# Tuning a nanobody interface against a putative acetyltransferase

The target, a putative acetyltransferase from Gammaproteobacteria: MYLLTNDEMAFGFIVGVGNTANRNKHCMSLVIGLLQAVTGQGFGKELVNKLEGWAISHGYSRLELTVMQHNERAKRLYESCGFEVEGLKRHSLVVDGEYVNELYMSKLLTA

The starting nanobody (VHH): DVQLVESGGGLVQPGGSLRLSCAASESIFGVLWMAWYRQGPGEQRELVAVILNNGHLLYADSVKGRFTISRDNAKNMVYLLMSNLRPEDTAVYYCNREDLEPWGQGTQVTVSS

The predicted pose of the binder on its target:
């Protein structure tokens, strides 16, 4: 199941992916893509905040994502939005021929 | 480093069609999204279409209903099928992974009568 975010891709996008099973229908996974030209301007936080408001109004109580361990810019963005690291996903990616770790991050929502 | 090679551009009349191809030199396993971008003369590079690793597709409003992004995992290829082309679609088209370096050379699309 997929849920769309904003209709404008001039500077980036955010996508929330919901679930249908009773056990995890309260969770939404995020994917964010920002163009390099707009990083550091607060646009990413604005996208996350907008999606969070939508998620709360539609009954979600947990947002979750993964991020490459060394992607400090993205990690700081998510932390500024209230996400917390929950764990290390070891060797979950191969990038340029090398294993890369990811961090599991989540935010619990309060209605 | 992954290399990205775009091809399939050319000169086409308004209303015409082109299919762009993007060949990646290495597996893009774990890449969360691939995209096509375009850049006209004197303009910033803009997103045109996005394909997420879960198959979800996104399109810029200016191309919705006319362009289709797809991928062939076995061949490590990403495609952009462009139809009903307009002069405003004239640009160099690039594919990329997650807006990260490196970028390919791009492929020129020119829509002119």
């Amino acid at each position: 199941m997929y849920l769309l975010t904003n209709d404008e891709m001039a500077f980036g996008f955010i996508v929330g992916v919901g679930n249908t099973a009773n056990r995890n229908k309260h969770c939404m996974s995020l994917v964010i893509g920002l163009l390099q030209a707009v990083t550091g301007q607060g646009f990413g936080k604005e996208l996350v905040n907008k999606l969070e408001g939508w998620a709360i109004s539609h009954g979600y109580s947990r947002l979750e994502l993964t991020v490459m361990q060394h992607n400090e810019r993205a990690k700081r963005l998510y932390e500024s939005c209230g996400f917390e690291v929950e764990g290390l996903k070891r060797h979950s990616l191969v990038v340029d021929g090398e294993y890369v770790n990811e961090l599991y991050m989540s935010k619990l929502l309060t209605a | 480093d992954v290399q990205l090679v775009e091809s399939g551009g050319g000169l086409v009349q308004p209303g015409g069609s082109l299919r762009l191809s993007c060949a990646a030199s290495e597996s893009i396993f774990g890449v969360l999204w691939m995209a096509w971008y375009r850049q006209g003369p004197g303009e910033q590079r803009e997103l045109v279409a996005v394909i997420l690793n879960n198959g979800h597709l996104l399109y810029a409003d200016s191309v919705k209903g006319r362009f289709t992004i797809s991928r062939d995992n076995a061949k490590n290829m990403v495609y952009l099928l462009m139809s009903n082309l307009r002069p405003e679609d004239t640009a160099v088209y690039y594919c990329n992974r997650e807006d990260l370096e490196p970028w390919g050379q791009g492929t020129q699309v020119t829509v002119s009568s």

The site was largely hydrophobic. The binder's Trp33 (CDR1) and Val50, Leu52 and Leu58 (CDR2) gathered around Phe13 on a target strand, while its framework residues Tyr37 and Leu47 rested on Leu35 in a target loop. Target Asp96 formed a salt bridge with binder Arg97 but also lay near the binder's acidic Asp1 and Glu26.

Numbering is sequential along each chain and follows no antibody scheme. Every structure here, and every gain, loss or lack of change, was estimated by computation rather than measured. Each candidate was built on the running best and compared with it.

## The Phe13 patch and its surroundings

The first candidate, W33P with L52M, was predicted to bind far worse than the start. Binder Trp33 had covered target Phe13 and Gly33, and Leu52 had leaned on target Phe13 and Val15. The variant could not be placed reliably. Proline removes both a broad ring and a backbone NH, which may have cost packing and local structure, but its effect could not be separated from the methionine's.

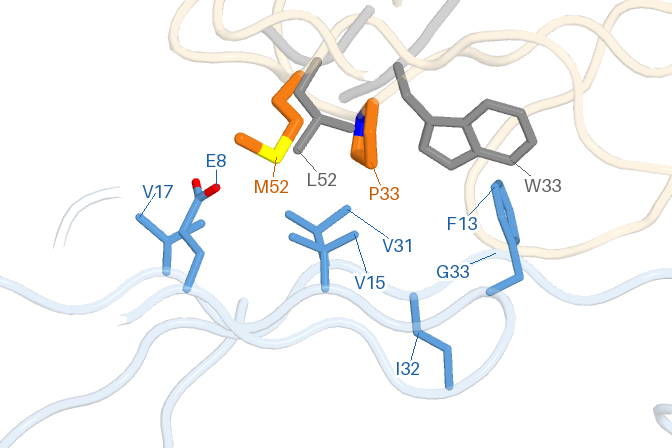
W33P and L52M near target Phe13, Val15 and Gly33, with old side chains in gray, new ones in orange and target residues in blue. In every panel, a dashed line is a polar contact in that particular model; the description keeps to bonds found in a majority of the models.

Combining V50A with Y59M was expected to hurt greatly. Binder Val50 had sat against target Met9 and Phe13, whereas Tyr59 only grazed that methionine. No dependable pose emerged, though alanine might have left a gap in the hydrophobic cluster.

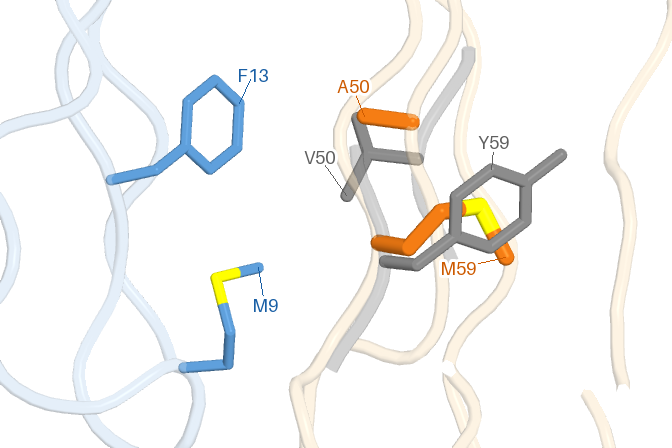
V50A and Y59M beside target Met9 and Phe13.

With E26Y and L52M, predicted binding was reduced. Replacing binder Glu26 removed a negative charge near target Asp96, while the branched Leu52 over target Phe13 and Val15 became a more flexible chain. Any relief of repulsion was apparently outweighed, but the variant's position was too uncertain to show how.

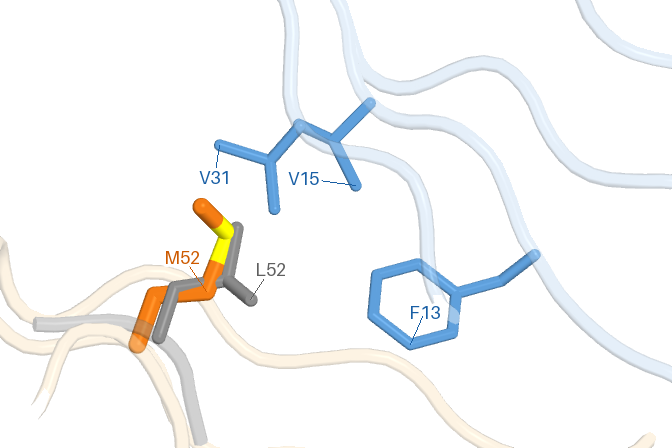
L52M with target Phe13, Val15 and Val31.

N54M plus D99H was predicted to destabilize the complex severely. Binder Asn54 had only brushed target Val17, but Asp99 in CDR3 had touched target Leu35 and hydrogen-bonded to the backbone of target Gln36. A histidine ring may not reproduce that geometry, although there was no trustworthy pose to check.

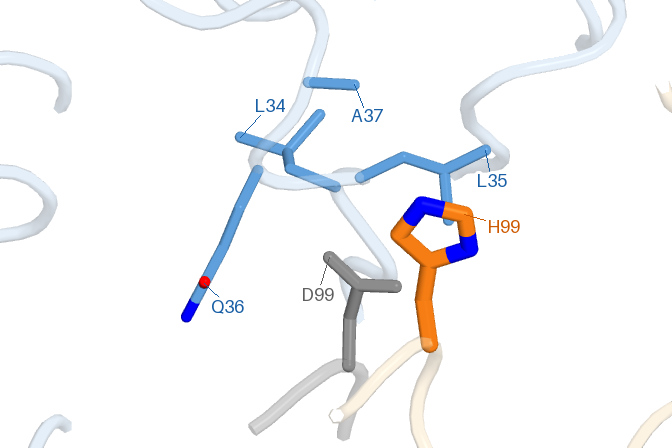
D99H at the target segment from Leu34 to Ala37.

The candidate carrying G30N and L58F was predicted to bind much worse, and its placement was unresolved. Binder Gly30 had made marginal contact with target Leu93, while Leu58 had fitted among target Met9, Phe13 and Val15. A rigid ring might have crowded that spot, or CDR1 might have needed the glycine's flexibility.

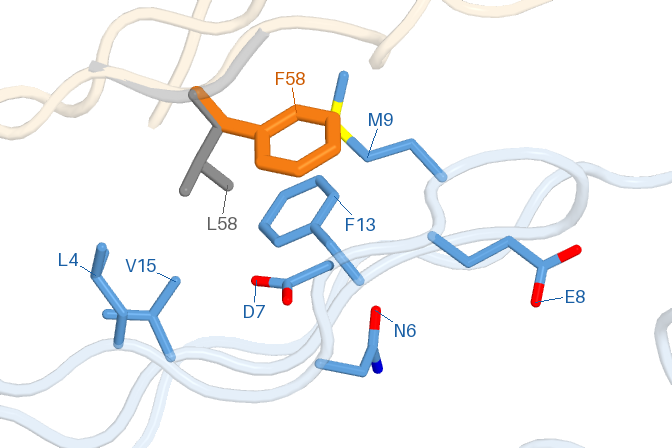
L58F, with the variant laid onto the earlier design's pose, near target Met9, Phe13 and Val15.

For H56N with D99N, predicted binding was sharply reduced. These substitutions removed the binder ring that lay on target Tyr2 and neutralized the carboxylate beside the backbone of target Gln36. Asparagine can still accept a hydrogen bond, usually a weaker one, but without a reliable pose the cause stayed open.

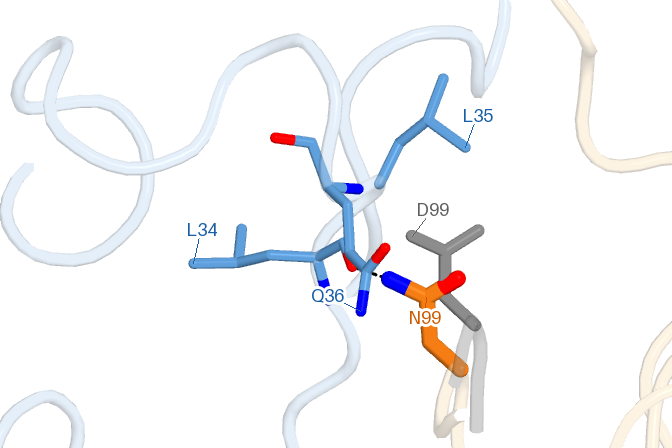
D99N beside target Leu34, Leu35 and Gln36.

F29K and N54D left predicted binding essentially unchanged, and the starting design remained the running best. Binder Phe29 had skimmed target Val94, and Lys29 found no lasting partner. Asp54, like the asparagine before it, only grazed target Val17, adding a faint touch on target Met1. Such marginal contacts probably left little to lose.

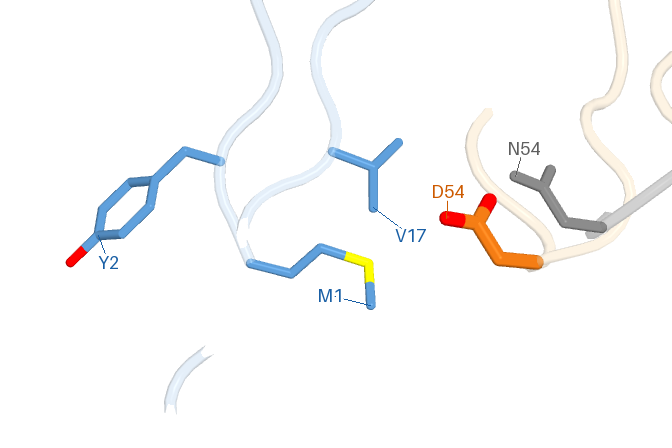
N54D near target Met1, Tyr2 and Val17.

W33Y together with E101Y was predicted to stabilize the complex, and both substitutions were carried forward. Binder Tyr33 kept the tryptophan's contacts with target Phe13 and Gly33 and added target Val31, suggesting that a single aromatic ring suited this surface. Neither residue at binder position 101 held a steady contact, though removing its charge could still have mattered.

The gain came despite losses elsewhere: binder Leu47 left target Leu35, Leu52 left target Phe13, and Arg97 lost its salt bridge to target Asp96. The contacts therefore explained the result only in part.

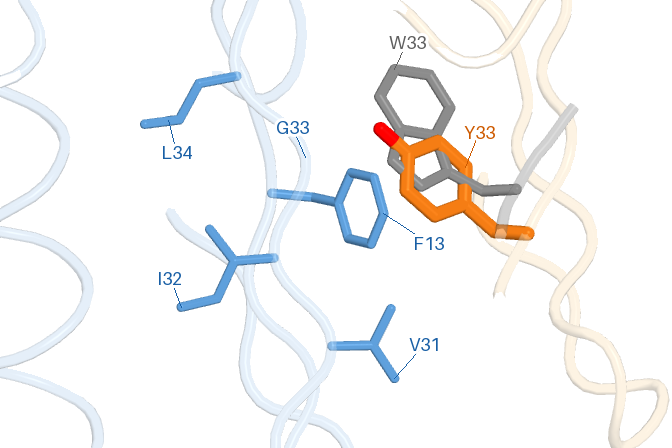
W33Y with target Phe13, Val31 and Gly33.

## CDR3 and the neighboring target loops

Adding E26D and L100F to the new running best was expected to hurt. Binder Glu26 now lay lightly against target Val94 and Gly97, whereas Asp26 put its charge close to target Asp96. Binder Leu100 had nestled against target Met68 and Val95, but Phe100 met target Gln36 and Thr39 instead. Either repulsion or the exchange of hydrophobic partners for polar ones could have been responsible.

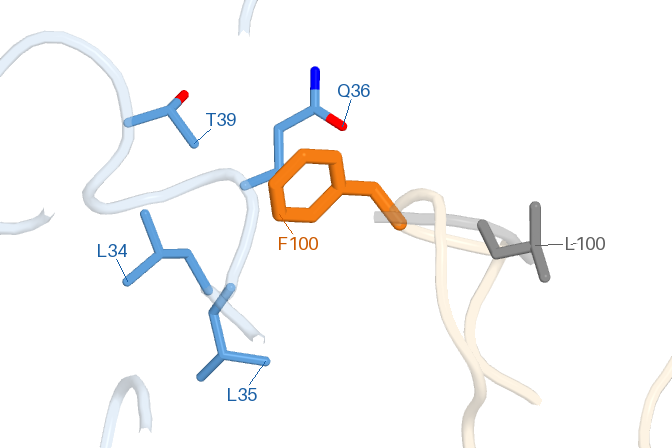
L100F, with the old binder laid onto the new pose, near target Leu35, Gln36 and Thr39.

When L100F was paired with D99Y, predicted binding was greatly reduced. In the running best, binder Asp99 only brushed target Met68 and Asn71, while Leu100 supplied the packing against target Met68 and Val95. Two adjacent aromatic rings may have been too bulky for this short loop, but the variant gave no reliable structure to inspect.

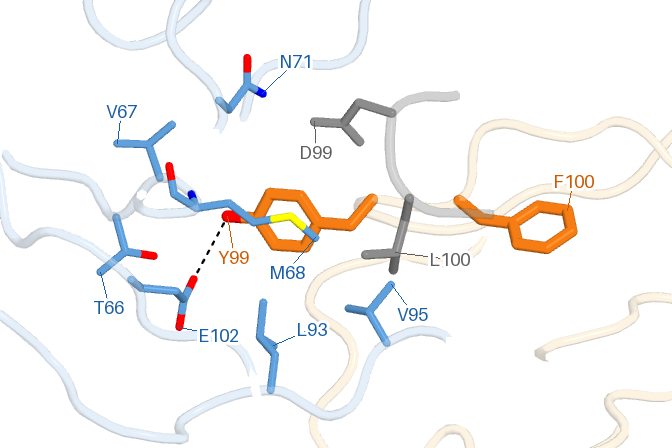
D99Y and L100F near target Met68, Asn71 and Val95.

V50L with E98G was predicted to destabilize the complex strongly, leaving no convincing pose. Binder Val50 had contacted target Phe13, and Glu98 had lain along target Leu35 and Gln36, hydrogen-bonding to the latter's backbone. Glycine would remove that side chain and loosen CDR3, while leucine might overfill the valine's space.

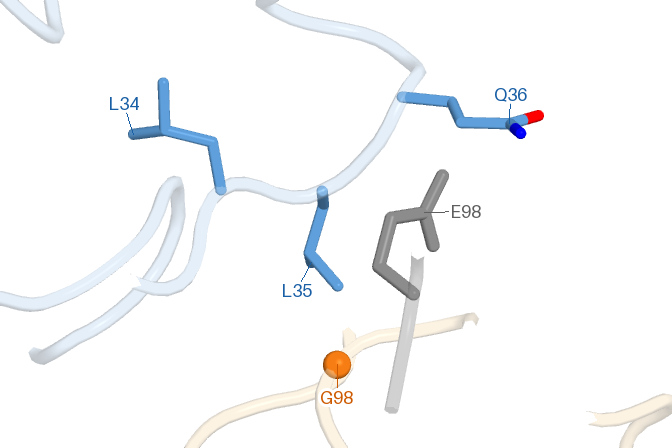
E98G beside target Leu34, Leu35 and Gln36.

## CDR1 and CDR2 along the target strands

A candidate with E26F and L32T was predicted to bind about as well as the running best and was not kept. Binder Phe26 lost the glutamate's light contacts with target Val94 and Gly97. Binder Leu32 had just reached target Val31 and Thr66, and Thr32 skimmed only the valine. Neither position appeared to contribute much with these side chains.

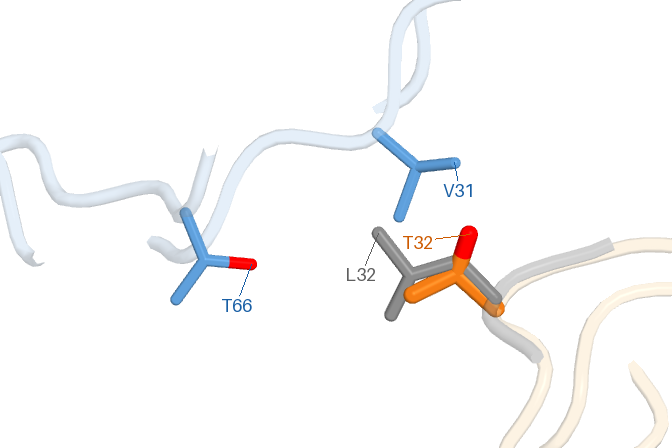
L32T near target Val31 and Thr66.

L58P and Y59F were expected to hurt. Binder Leu58 had spanned target Thr5, Met9, Phe13 and Val15, whereas Pro58 met target Leu3 and Val15 in a shifted pose. Binder Phe59 traded the tyrosine's faint contact with target Met9 for packing against target Leu3, Thr5 and Phe13. Meanwhile, binder Tyr33 lost target Gly33 and Glu46 lost target Ala10, so the new local contacts seemed to come at the expense of the wider fit.

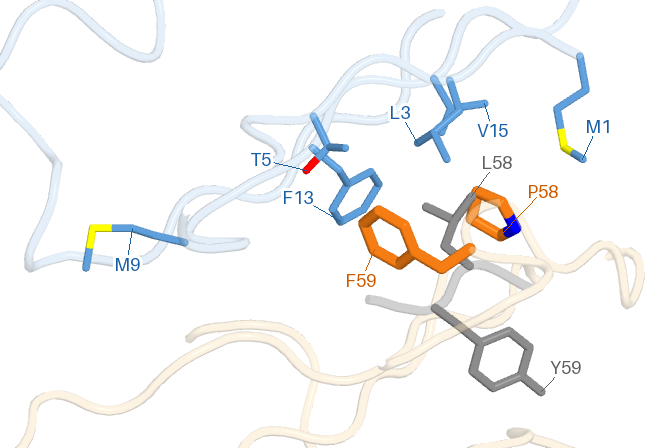
L58P and Y59F with target Leu3, Thr5, Met9, Phe13 and Val15.

With V31G and L32K, predicted binding was improved, and this candidate became the running best. Where the leucine had hardly reached, binder Lys32 packed against target Val31 and Thr66 and hydrogen-bonded to both the backbone and side chain of that threonine. Lysine plausibly suited the spot because its long hydrocarbon stem ends in a hydrogen-bond donor. Binder Gly31 grazed target Leu93, whereas the valine had no steady partner. It may also have let CDR1 adjust, so the credit belonged to the pair.

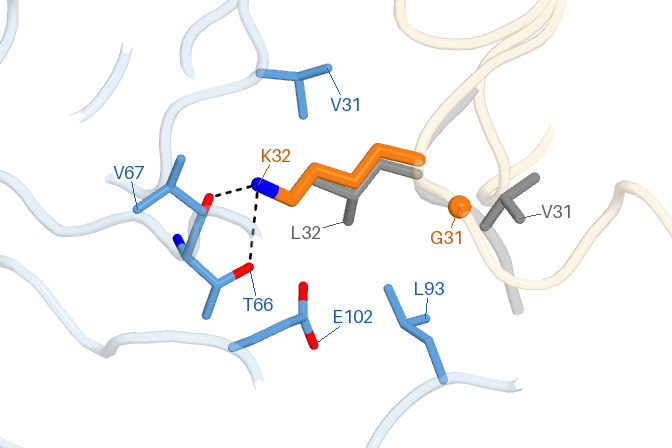
V31G and L32K near target Val31, Thr66 and Leu93.

The combination of L58Y and D99N was predicted to bind worse. Binder Tyr58 retained the leucine's contacts with target Leu4 and Met9 but lost target Phe13 and Val15. Binder Asn99 exchanged a slight touch on target Gln36 for a hydrogen bond to the backbone of target Leu34. That bond apparently did not repay the lost packing, which included binder Lys32 on target Val31 and Leu47 on target Gly12.

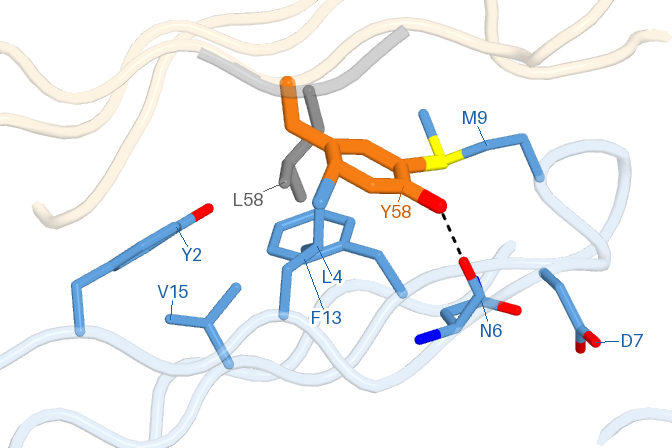
L58Y with target Leu4, Met9, Phe13 and Val15.

V50L plus R97W was predicted to destabilize the complex. Binder Leu50 kept target Phe13 but lost target Met9, and Trp97 lacked even the arginine's light contact with target Val95. The nanobody moved, separating its Leu52 from target Val15 and its Leu47 from target Gly12, and breaking the backbone hydrogen bond between Leu47 and target Ala10. Extra bulk at either position may have prevented close seating.

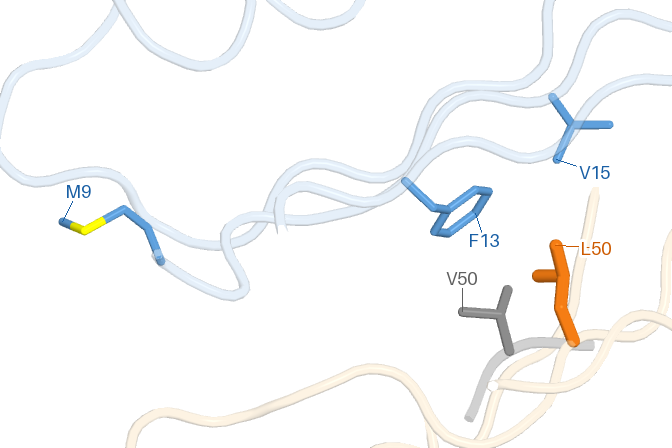
V50L beside target Met9, Phe13 and Val15.

K32D with L52Y was expected to hurt badly, and no reliable arrangement was found. Aspartate lacks the reach and donor group that binder Lys32 had offered target Thr66. Tyrosine might also have crowded the space where binder Leu52 met target Phe13 and Val15.

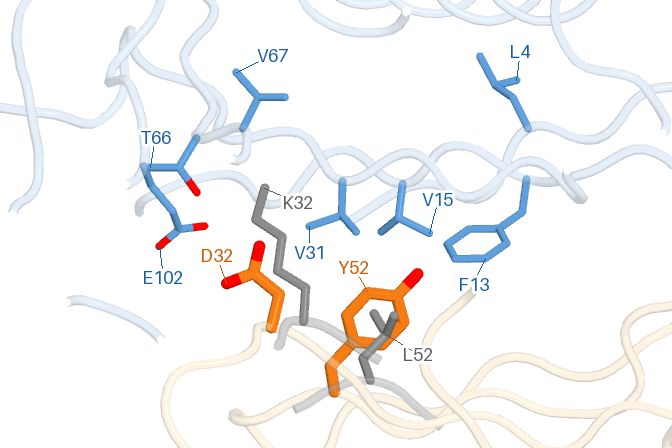
K32D and L52Y near target Phe13, Val15, Val31 and Thr66.

After L58T and Y59D, predicted binding was reduced. Binder Thr58 touched only target Leu3, giving up target Leu4, Met9, Phe13 and Val15, and Asp59 lost the tyrosine's faint contact with that methionine. The binder also shifted, lifting its Leu47 off target Met9 and Gly12. Small polar residues were probably a poor match for this hydrophobic patch.

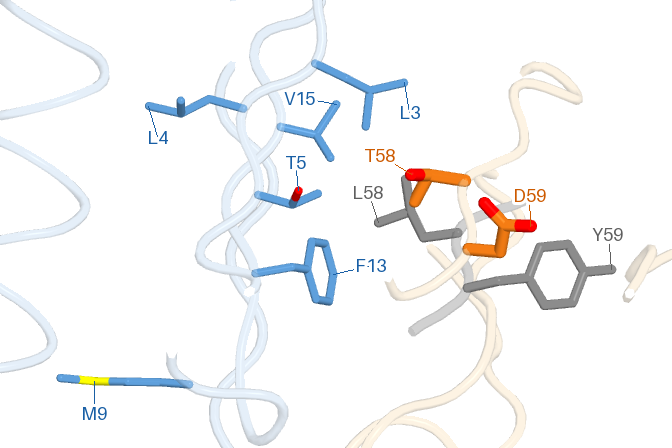
L58T and Y59D with target Leu3, Leu4, Met9, Phe13 and Val15.

F29S paired with N54W was predicted to bind better, and both were kept. Binder Asn54 had only brushed target Tyr2 and Val17, whereas Trp54 spread across target Met1, Val17 and Val31. Binder Glu26 also gained a hydrogen bond to the backbone of target Asp96. Position 29 of the binder had no steady contact before or after, making the tryptophan's added coverage the likelier explanation, although it was never tested alone.

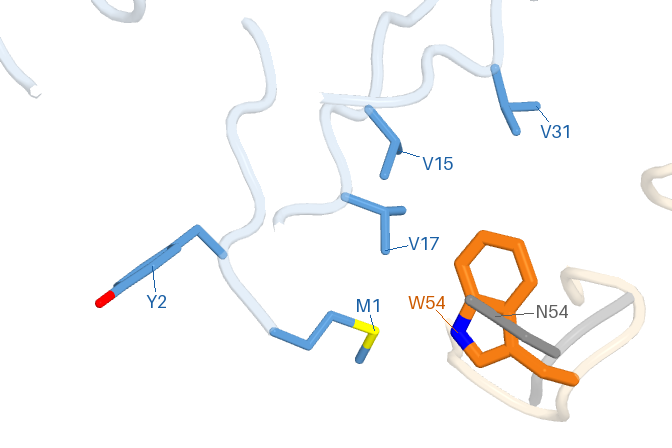
N54W near target Met1, Val17 and Val31.

## The whole interface

The best design overall carried F29S, V31G, L32K, W33Y, N54W and E101Y. It was predicted to bind far better than the start, with moderate confidence in the modelled interface.

Its sequence: DVQLVESGGGLVQPGGSLRLSCAASESISGGKYMAWYRQGPGEQRELVAVILNWGHLLYADSVKGRFTISRDNAKNMVYLLMSNLRPEDTAVYYCNREDLYPWGQGTQVTVSS

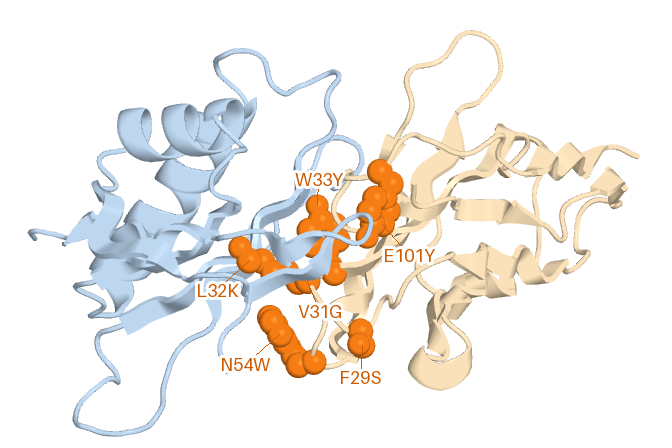
The final complex, with the target in pale blue, the binder in pale orange and side chains that differ from the start as orange spheres.

The predictions favored a closely fitted hydrophobic center over target Met9, Phe13 and Val15, supplied by the binder's aliphatic Leu47, Val50, Leu52 and Leu58 and an aromatic ring at position 33. Around it, they favored a long hydrogen-bond donor at binder position 32 to reach target Thr66, and a broad aromatic at 54 to cover target Met1, Val17 and Val31.

In the final model, binder Tyr37, Leu100 and Tyr101 added packing on target Leu35, Met68 and Val95, respectively. Hydrogen bonds to the target backbone completed the interface, from binder Leu47 to target Ala10 and from binder Val2, Glu26 and Arg97 to the target stretch from Val94 to Gly97.

Because substitutions came in pairs, preferences at single positions remained inferences. Within that limit, the predictions argued against resizing binder Val50, replacing Leu52 or Leu58, or placing proline at 33, aspartate at 32 or phenylalanine at 100. Every candidate that altered binder residues 97 to 99 also fared worse. Overall, the predictions favored extending lightly engaged rim positions toward suitable target partners while preserving the fit around target Phe13.